# Antibody Fv design against a TfoX N-terminal domain-containing protein

The target is a TfoX N-terminal domain-containing protein from Chloroflexota.

Target sequence: MPEMPKFTKSSAEVVERFRAALDRHAAPDLVLKPMFGYQCAWINGNMATGLFADEWWVRVSEPDRDALLALPGAHPFEPMPGRSMGRYVVLPPDVAAGTADLDAWLTKAFEFTRSMPPKVK

Starting Fv, numbered sequentially along each chain: VH: EVQLVESGAEVKKPGSSVKVSCMASGGNFDRSVFSWVRQAPGQGLEWMGGIAARFLLTNYAQKFQGRVTITADASTSTVYMELSSLRSEDTAVYYCARTEGDEDDFFYYDALNVWGQGTTVTVSS VL: QSALTQPASLSGSPGQSITISCSGSSSDLNDDSDVSWYQQHPGKAPKLIIYDNSKRPSGVSDRLSGSKSGTTASLTISGLQAEDEADYYCSSFGEEDYLVFGGGTKLTVL

Here is the predicted structure of the unmutated complex.
């Protein structure tokens, strides 16, 4: 049988960039907690943005999701081939590297997530 | 209603492998993260690794990297942990534990809500 | 060597309140951390008694309470009873490993 996929740690460079971005967007309702060992930012119990290996995904409104997916290098978040979390979109590499509109997309993600009903655990 | 039932006790020789099963009932298997936690006699709890069942994505503790393999079979609602190259220090009770996420964040996990009864593995020559 | 530090043992008398500490580095335990606590009686599996720093699962006594401040989490048991005699473990997300446990505290009720 084929071997199961193994956890691939996010690179230190990507983690540093992710944390720096969260600092730029710091707010009392923004919480950094891991999602199964990957960096993830939460607002009121809803996931707004995070890492999966070296990929940086966001959740935005449906119109913004469609706009983001139209950019070269964006794709639906798919932790395992064929099993997508289609509500989430992986940022193009040039956006994730901060050489394009990273903070604009993060603002859209945080605004959308703040509009969602809070989750209670 | 939510239960985890583990396979029976094992006695193993050094250098061999053991595979412990954990059958889940109740809840939503695909939205669960399963962990394996062991406890040597008179010692504390030690997280070995876990699996996010929907994606079969594993995450192993550094101490066990290369010796532990965690797998899941959704058709039988069963999770497995295999530990290879056994030594006497691996004598312990092995627990499986479960957290169930919701539709949007089934990767989320910080509490082990449900525990199996534990499987004693004894490694002796 | 545990990433989270707990006292190895504590004791108290019936009716007293006792607090078990759980300390970590700022990487392992901070304002964003969700600390959980587990109770384990001899020969039994651990049982979740506190999650999200201070929340109790259904069926857990309100004599047990959790809190977190800075890099320290605390479990307080008020009105100690014989049934509280057990081992107690905290857990949090770790820097290296996804989950880490404290070394455990043996609570004796005298």
């Amino acid at each position: 049988m084929p071997e199961m996929p193994k956890f691939t740690k996010s690179s230190a460079e990507v983690v540093e960039r992710f944390r720096a971005a969260l600092d730029r967007h710091a707010a009392p309702d923004l919480v950094l907690k891991p999602m199964f060992g990957y960096q993830c930012a939460w607002i009121n119990g809803n996931m707004a943005t995070g890492l999966f290996a070296d990929e940086w995904w966001v959740r935005v409104s449906e119109p913004d999701r469609d706009a983001l997916l139209a950019l070269p290098g964006a794709h639906p978040f798919e932790p395992m081939p064929g099993r997508s979390m289609g509500r989430y979109v992986v940022l193009p590499p040039d956006v994730a590297a901060g050489t394009a509109d990273l903070d604009a997309w993060l603002t859209k993600a945080f605004e959308f997530t703040r509009s969602m009903p809070p989750k209670v655990k | 209603e939510v239960q985890l039932v583990e396979s029976g006790a094992e006695v193993k020789k050094p250098g061999s492998s053991v595979k412990v099963s954990c059958m889940a009932s109740g809840g939503n298997f695909d939205r669960s993260v399963f962990s394996w936690v062991r406890q040597a006699p008179g010692q504390g709890l030690e997280w070995m690794g876990g699996i996010a069942a929907r994606f079969l994505l594993t995450n192993y503790a550094q101490k066990f990297q290369g010796r532990v393999t965690i797998t899941a079979d959704a058709s039988t609602s069963t999770v497995y942990m295999e530990l290879s190259s056994l030594r006497s220090e691996d004598t312990a009770v092995y627990y499986c534990a479960r957290t169930e996420g919701d539709e949007d964040d089934f990767f989320y996990y910080d509490a082990l809500n449900v525990w199996g009864q534990g499987t004693t593995v004894t490694v002796s020559s | 060597q545990s990433a989270l530090t707990q006292p190895a043992s504590l004791s108290g008398s019936p009716g007293q309140s006792i607090t078990i500490s759980c300390s970590g580095s700022s990487s392992d335990l901070n304002d964003d951390s969700d600390v959980s606590w587990y109770q384990q009686h001899p020969g039994k599996a651990p049982k979740l008694i506190i999650y999200d720093n201070s929340k109790r699962p259904s069926g857990v006594s309100d004599r047990l309470s959790g809190s977190k401040s800075g890099t320290t989490a605390s479990l307080t048991i008020s009105g100690l009873q014989a049934e509280d005699e057990a081992d107690y473990y905290c857990s949090s997300f770790g820097e290296e490993d996804y989950l880490v446990f404290g070394g455990g505290t043996k609570l004796t009720v005298l």

All structures and binding outcomes below are computational estimates, and none has been measured.

Step 1. Light D52N/Y98S reduces predicted binding, so the starting Fv remains the working design. Light Tyr98 lies against target Phe36 and Gly37, and light Asp52 grazes target Lys121; neither replacement keeps a steady contact. Heavy Thr58 and Asn59 also lose hydrogen bonds to the target backbone, so part of the cost may be indirect.

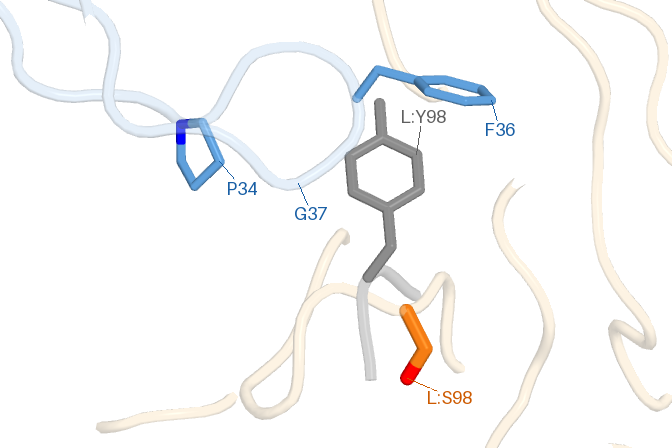
Light Y98S is shown with target Pro34, Phe36 and Gly37, with the old side chain gray, the new one orange and target residues blue. Throughout, dashed lines are the polar contacts of just the one model drawn; the discussion ignores those that don't recur across predictions.

Step 2. Heavy V33W/D102K/D104Q has a strongly negative predicted effect and is discarded. Heavy Val33 touches target Phe36, heavy Asp102 pairs with target Lys119, and heavy Asp104 with target Arg59, Arg87 and Lys119. The variant cannot be placed reliably, but removing acids and adding lysine beside this basic patch is a plausible cause.

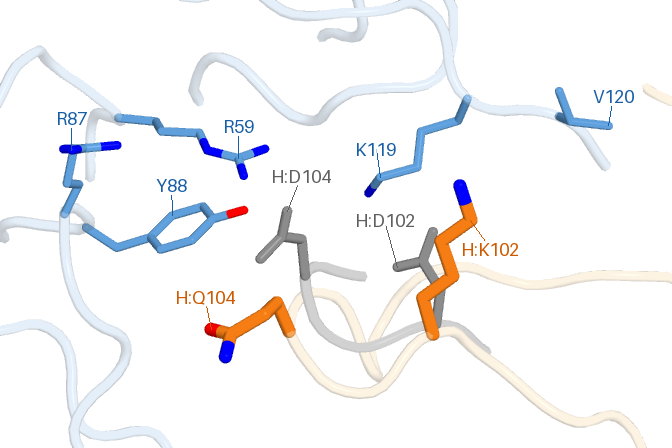
Heavy D102K/D104Q is shown with target Arg59, Arg87, Tyr88 and Lys119.

Step 3. Heavy A53P/L57R/D104S is expected to hurt greatly and is dropped. Again the modelled binding mode is uncertain. The replacements remove the charge of heavy Asp104, put a charge where heavy Leu57 meets target Lys6, Phe36 and Phe52, and constrain the backbone near target Arg83. Any of these could contribute.

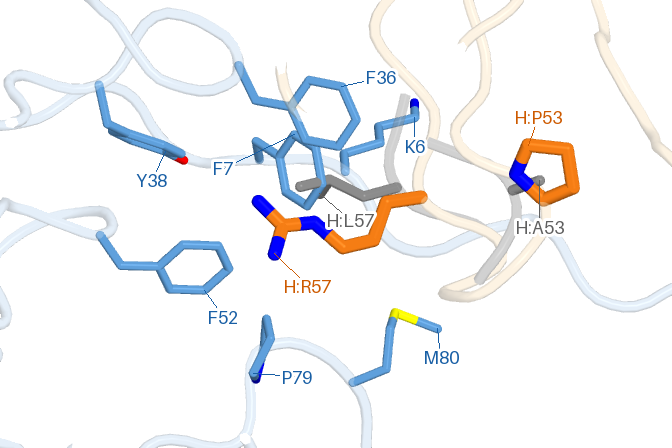
Heavy A53P/L57R is shown with target Lys6, Phe7, Phe36 and Phe52.

Step 4. Heavy R54Y/D105Q with light Y98P improves predicted binding and becomes the working design. Heavy Gln105 trades the aspartate's salt bridge to target Lys119 for hydrogen bonds to target Arg59 and the backbone of Gly45 and Met47. An amide both donates and accepts hydrogen bonds, which may suit this site. Heavy Tyr54 keeps a backbone hydrogen bond to target Arg83 and adds packing against it, while light Pro98 only brushes target Phe36 and Gly37. The individual contributions are not separated.

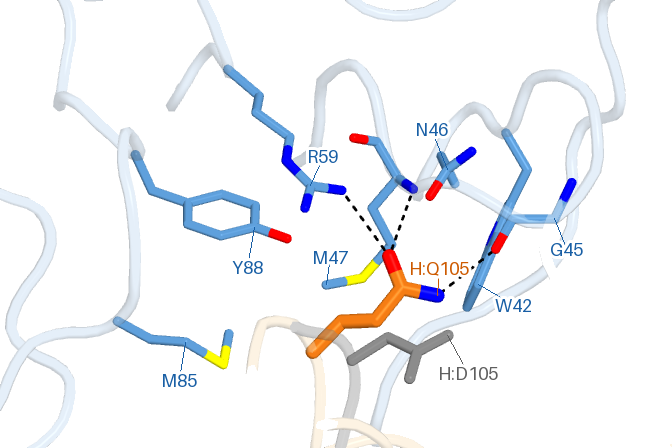
Heavy D105Q is shown with target Trp42, Gly45, Met47 and Arg59.

Step 5. With heavy L57V/Q105H/F107Y, predicted binding is sharply reduced, and the variant is set aside. The pose shifts, and heavy His105 makes none of the glutamine's hydrogen bonds. Heavy Tyr107 meets target Phe36 instead of Met35, Phe77, Pro79 and Met85, a nonpolar cluster that may accommodate a hydroxyl poorly. Heavy Val57 keeps target Phe52 and gains Phe7, but loses Pro5, Lys6 and Phe36.

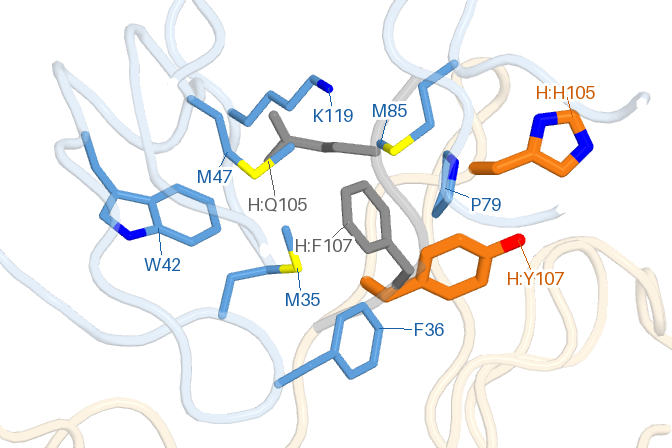
Heavy Q105H/F107Y is shown with target Met35, Phe36, Met47 and Met85.

Step 6. Heavy N59Y/F107L has a positive predicted effect and is carried forward. Heavy Leu107 keeps target Met35, Pro79 and Met85 and exchanges Phe77 for Phe36, perhaps fitting this pocket better than a rigid ring. Heavy Tyr59 gives up a hydrogen bond to the backbone of target Phe36 but reaches Gly37. Either replacement could supply the gain.

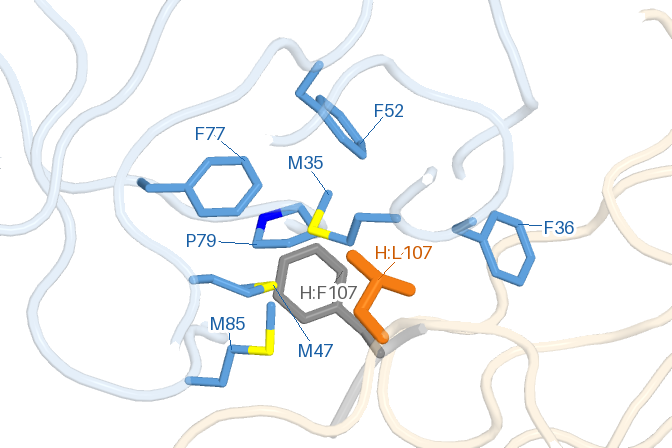
Heavy F107L is shown with target Met35, Phe36, Phe77, Pro79 and Met85.

Step 7. Heavy I51W/L56I/Y59F greatly reduces predicted binding and is not kept. The Fv adopts a different pose, with heavy residue 56 moving from target Met4 to Arg83 and heavy Phe59 spreading onto target Pro5, Lys6, Tyr38 and Phe52. Heavy Trp51, like the isoleucine, hardly reaches target Phe36; its bulk may instead disturb CDR-H2.

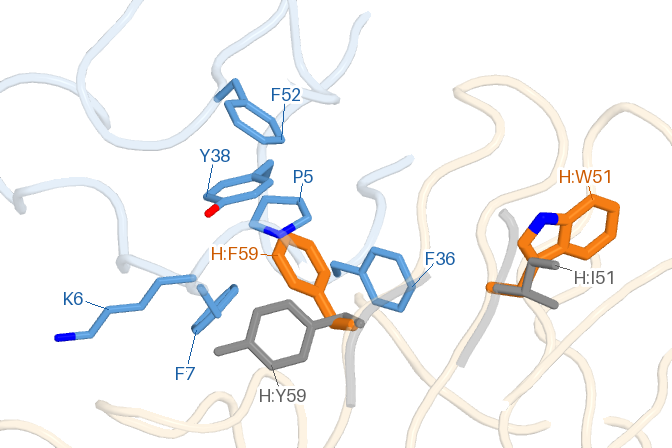
Heavy I51W/Y59F is shown with target Phe7, Phe36, Tyr38 and Phe52, with the old binder laid onto the new pose.

Step 8. Heavy A111E with light D32N leaves predicted binding essentially unchanged, and the working design stands. Heavy Glu111 forms a salt bridge to target Lys121 where alanine has no steady contact. Light Asn32 preserves the aspartate's contacts with target Val31 and Leu32, while heavy Tyr108 loses target Met35. The added ion pair thus comes with no net benefit.

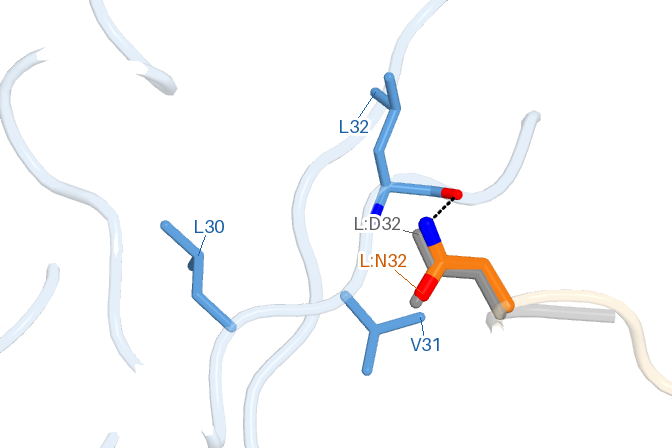
Light D32N is shown with target Leu30, Val31 and Leu32.

Step 9. Heavy T58L/L107F is expected to hurt severely and is rejected. Heavy Phe107 gains target Met47, Phe77 and Tyr88 but loses Phe36 and Pro79, suggesting that the ring sits differently from leucine. Heavy residue 58, previously skimming target Phe7 and Phe36, now meets Met4, and neighboring heavy Leu57 loses target Lys6.

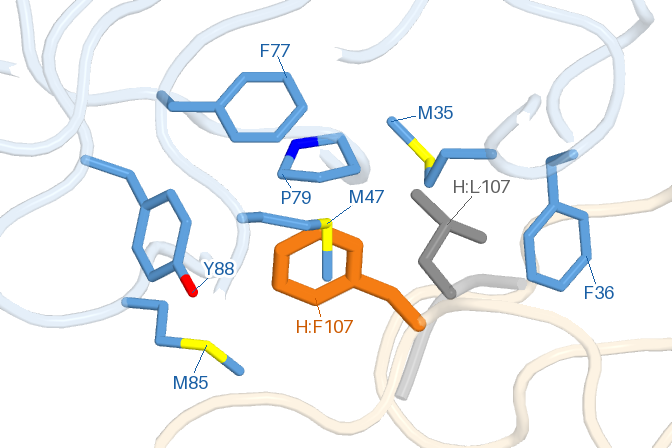
Heavy L107F is shown with target Met35, Met47, Phe77, Met85 and Tyr88.

Step 10. For heavy L107I/D110H the predicted effect is strongly negative, and neither replacement is retained. Heavy Ile107 loses the leucine's pocket contacts and only grazes target Met47, possibly because branching close to the backbone fits poorly here. Heavy His110 also forfeits the aspartate's salt bridge to target Lys121, so both shape and charge may matter.

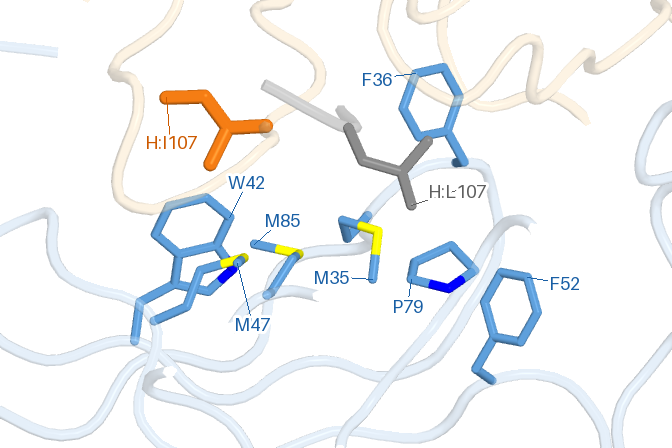
Heavy L107I is shown with target Met35, Phe36, Met47, Pro79 and Met85.

Step 11. Heavy F106H/L107F with light D32N sharply reduces predicted binding and is discarded. Heavy residue 106 leaves target Met85 for Trp42, Asn46, Met47 and Lys119. There it may compete with heavy Gln105, which loses its hydrogen bond to target Gly45. Heavy Phe107 lacks the leucine's contacts with target Pro79 and Met85, and light Asn32 loses target Leu32.

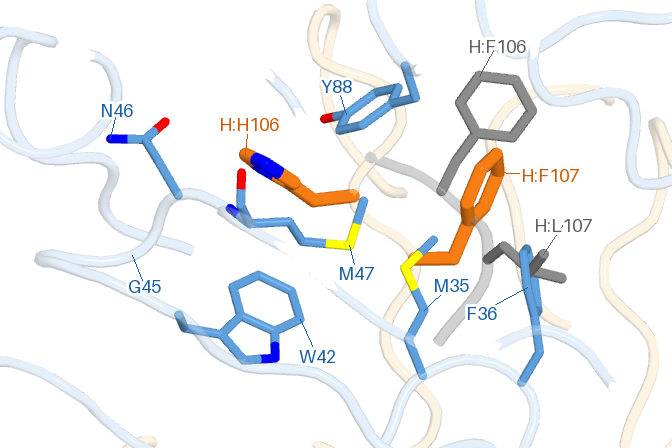
Heavy F106H/L107F is shown with target Met35, Phe36, Trp42, Asn46 and Met47.

Step 12. Heavy Y59N with light D28Y is expected to help and becomes the working design. The restored heavy Asn59 keeps target Phe7 and Phe36 but not Gly37, and light residue 28 has no steady contact before or after. These local contacts do not explain the gain. It may arise elsewhere, as heavy Leu107 reaches target Phe52 and light Glu95 gains a salt bridge to target Arg19 and a hydrogen bond to Gln39.

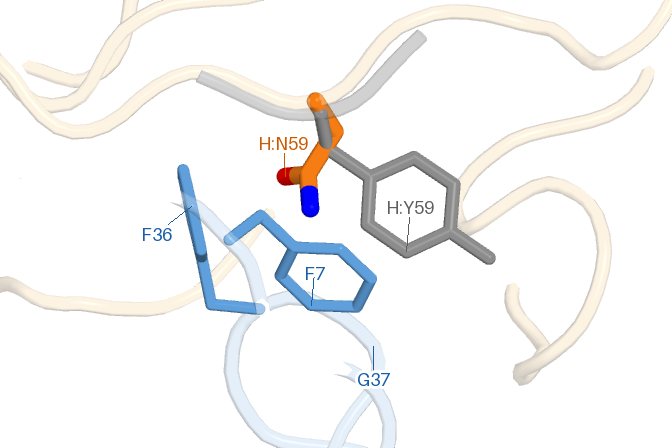
Heavy Y59N is shown with target Phe7, Phe36 and Gly37.

Step 13. With heavy T58A/Y109Q and light D32N, predicted binding is reduced, and the working design is retained. The replaced heavy residues keep similar contacts around target Phe36, and light Asn32 loses packing against target Leu32 but keeps its hydrogen bond. These small changes explain little. The loss of links from heavy Asp104 to target Lys119 and from heavy Gln105 to target Gly45 may matter more.

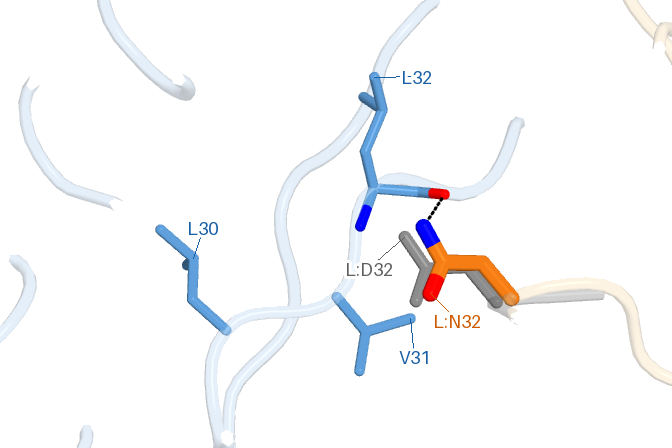
Light D32N is shown beside target Leu30, Val31 and Leu32.

Step 14. Heavy F55V/L57V has a large negative predicted effect and is dropped. Heavy Phe55 covers target Pro79, Met80, Arg83, Ser84 and Met85, whereas valine reaches only Pro79 and Met85. Heavy Val57 exchanges target Pro5 and Lys6 for Phe7 and Pro79. The shorter side chains probably fill this broad surface less well.

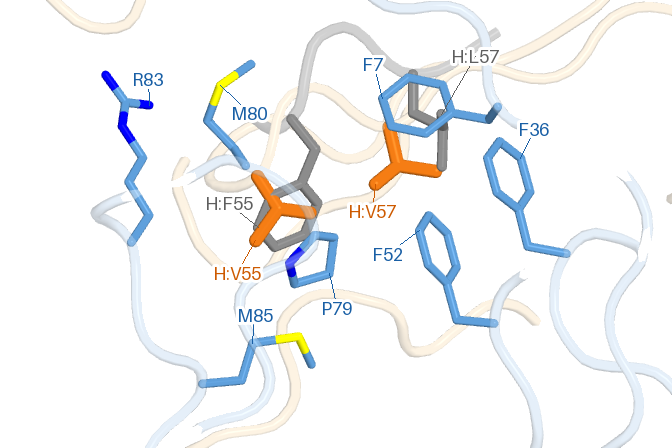
Heavy F55V/L57V is shown with target Phe36, Phe52, Pro79, Met80 and Met85.

Step 15. Heavy D104P with light D34L/D52Q is expected to hurt greatly and is not adopted. Each replaced aspartate forms ion pairs: heavy Asp104 with target Arg59 and Lys119, light Asp34 with target Lys33, and light Asp52 with target Lys121. No reliable complex is obtained, consistent with lost charge complementarity, although proline may also distort CDR-H3.

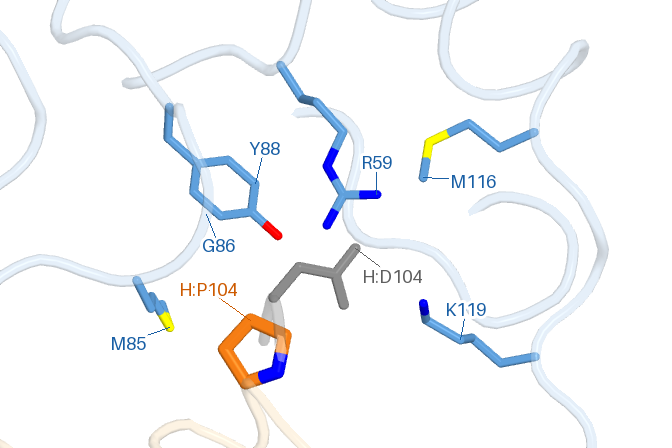
Heavy D104P is shown with target Arg59, Tyr88 and Lys119, with the variant laid onto the earlier design's pose.

Step 16. Heavy Y54L/Y108A greatly reduces predicted binding and is set aside. Heavy Leu54 preserves the tyrosine's interactions with target Arg83. Heavy Ala108 still touches target Trp42 but loses Met35, and heavy Leu107 loses target Phe52. Removing the ring at heavy position 108 may loosen CDR-H3, though that replacement is not tested alone.

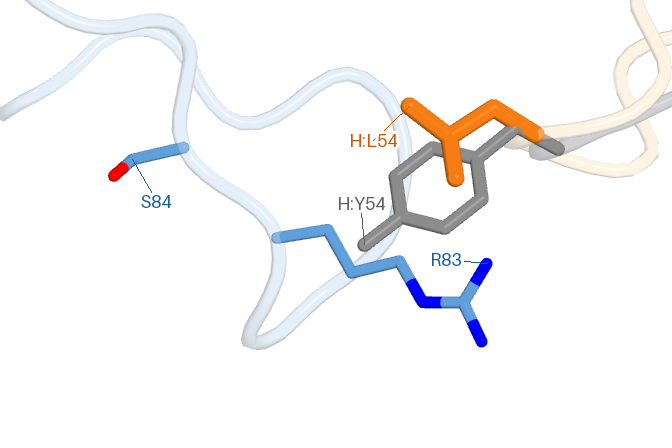
Heavy Y54L is shown with target Arg83 and Ser84.

Step 17. Heavy L107M with light D34Y has a strongly negative predicted effect and is rejected. Heavy Met107 keeps most of the pocket but loses target Met85. Light Tyr34 rests against target Val31 and Lys33 without the aspartate's salt bridge, and heavy Asp110 switches from target Lys121 to Lys33. Either the altered packing or the rearranged ion pairs could be responsible.

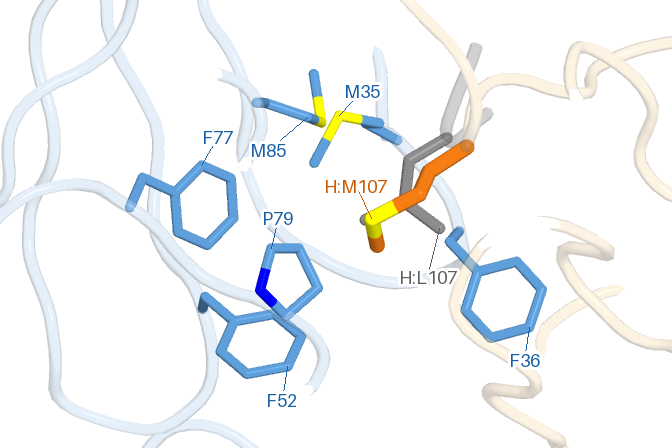
Heavy L107M is shown with target Met35, Phe36, Phe52, Pro79 and Met85.

The best design is that of step 12, which carries heavy R54Y/D105Q/F107L and light D28Y/Y98P. Its predicted binding is greatly improved over the start, and its interface is modelled with confidence.

Final Fv: VH: EVQLVESGAEVKKPGSSVKVSCMASGGNFDRSVFSWVRQAPGQGLEWMGGIAAYFLLTNYAQKFQGRVTITADASTSTVYMELSSLRSEDTAVYYCARTEGDEDQFLYYDALNVWGQGTTVTVSS VL: QSALTQPASLSGSPGQSITISCSGSSSYLNDDSDVSWYQQHPGKAPKLIIYDNSKRPSGVSDRLSGSKSGTTASLTISGLQAEDEADYYCSSFGEEDPLVFGGGTKLTVL

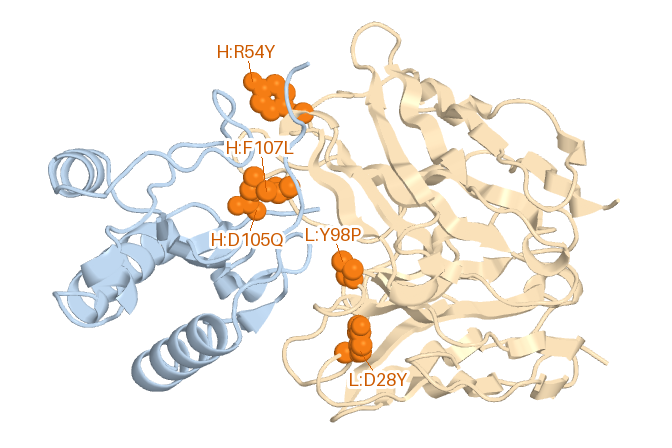
The final complex is shown with the target pale blue, the binder pale orange and side chains that differ from the start as orange spheres.

The predictions favor a closely fitted hydrophobic center, although every step combines replacements and single-position preferences remain inferences. Leucine appears best at heavy 107, among target Met35, Phe36, Phe52, Pro79 and Met85. Around it, large side chains are favored: heavy Phe55 over target Pro79 and Met80, heavy Leu57 against target Phe36 and Phe52, and heavy Tyr108 against target Met35 and Trp42.

Beside this center, the predictions favor an amide at heavy 105 for the backbone of target Gly45 and Met47, and acids facing the target's basic residues. These include heavy Asp104 for target Arg59 and Lys119, light Asp34 for target Lys33, and heavy Asp110 and light Asp52 for target Lys121. They disfavor variants that remove these acids, shorten heavy 55, 57 or 108, put histidine at heavy 105 or 106, or replace heavy Leu107, even with a similar nonpolar residue.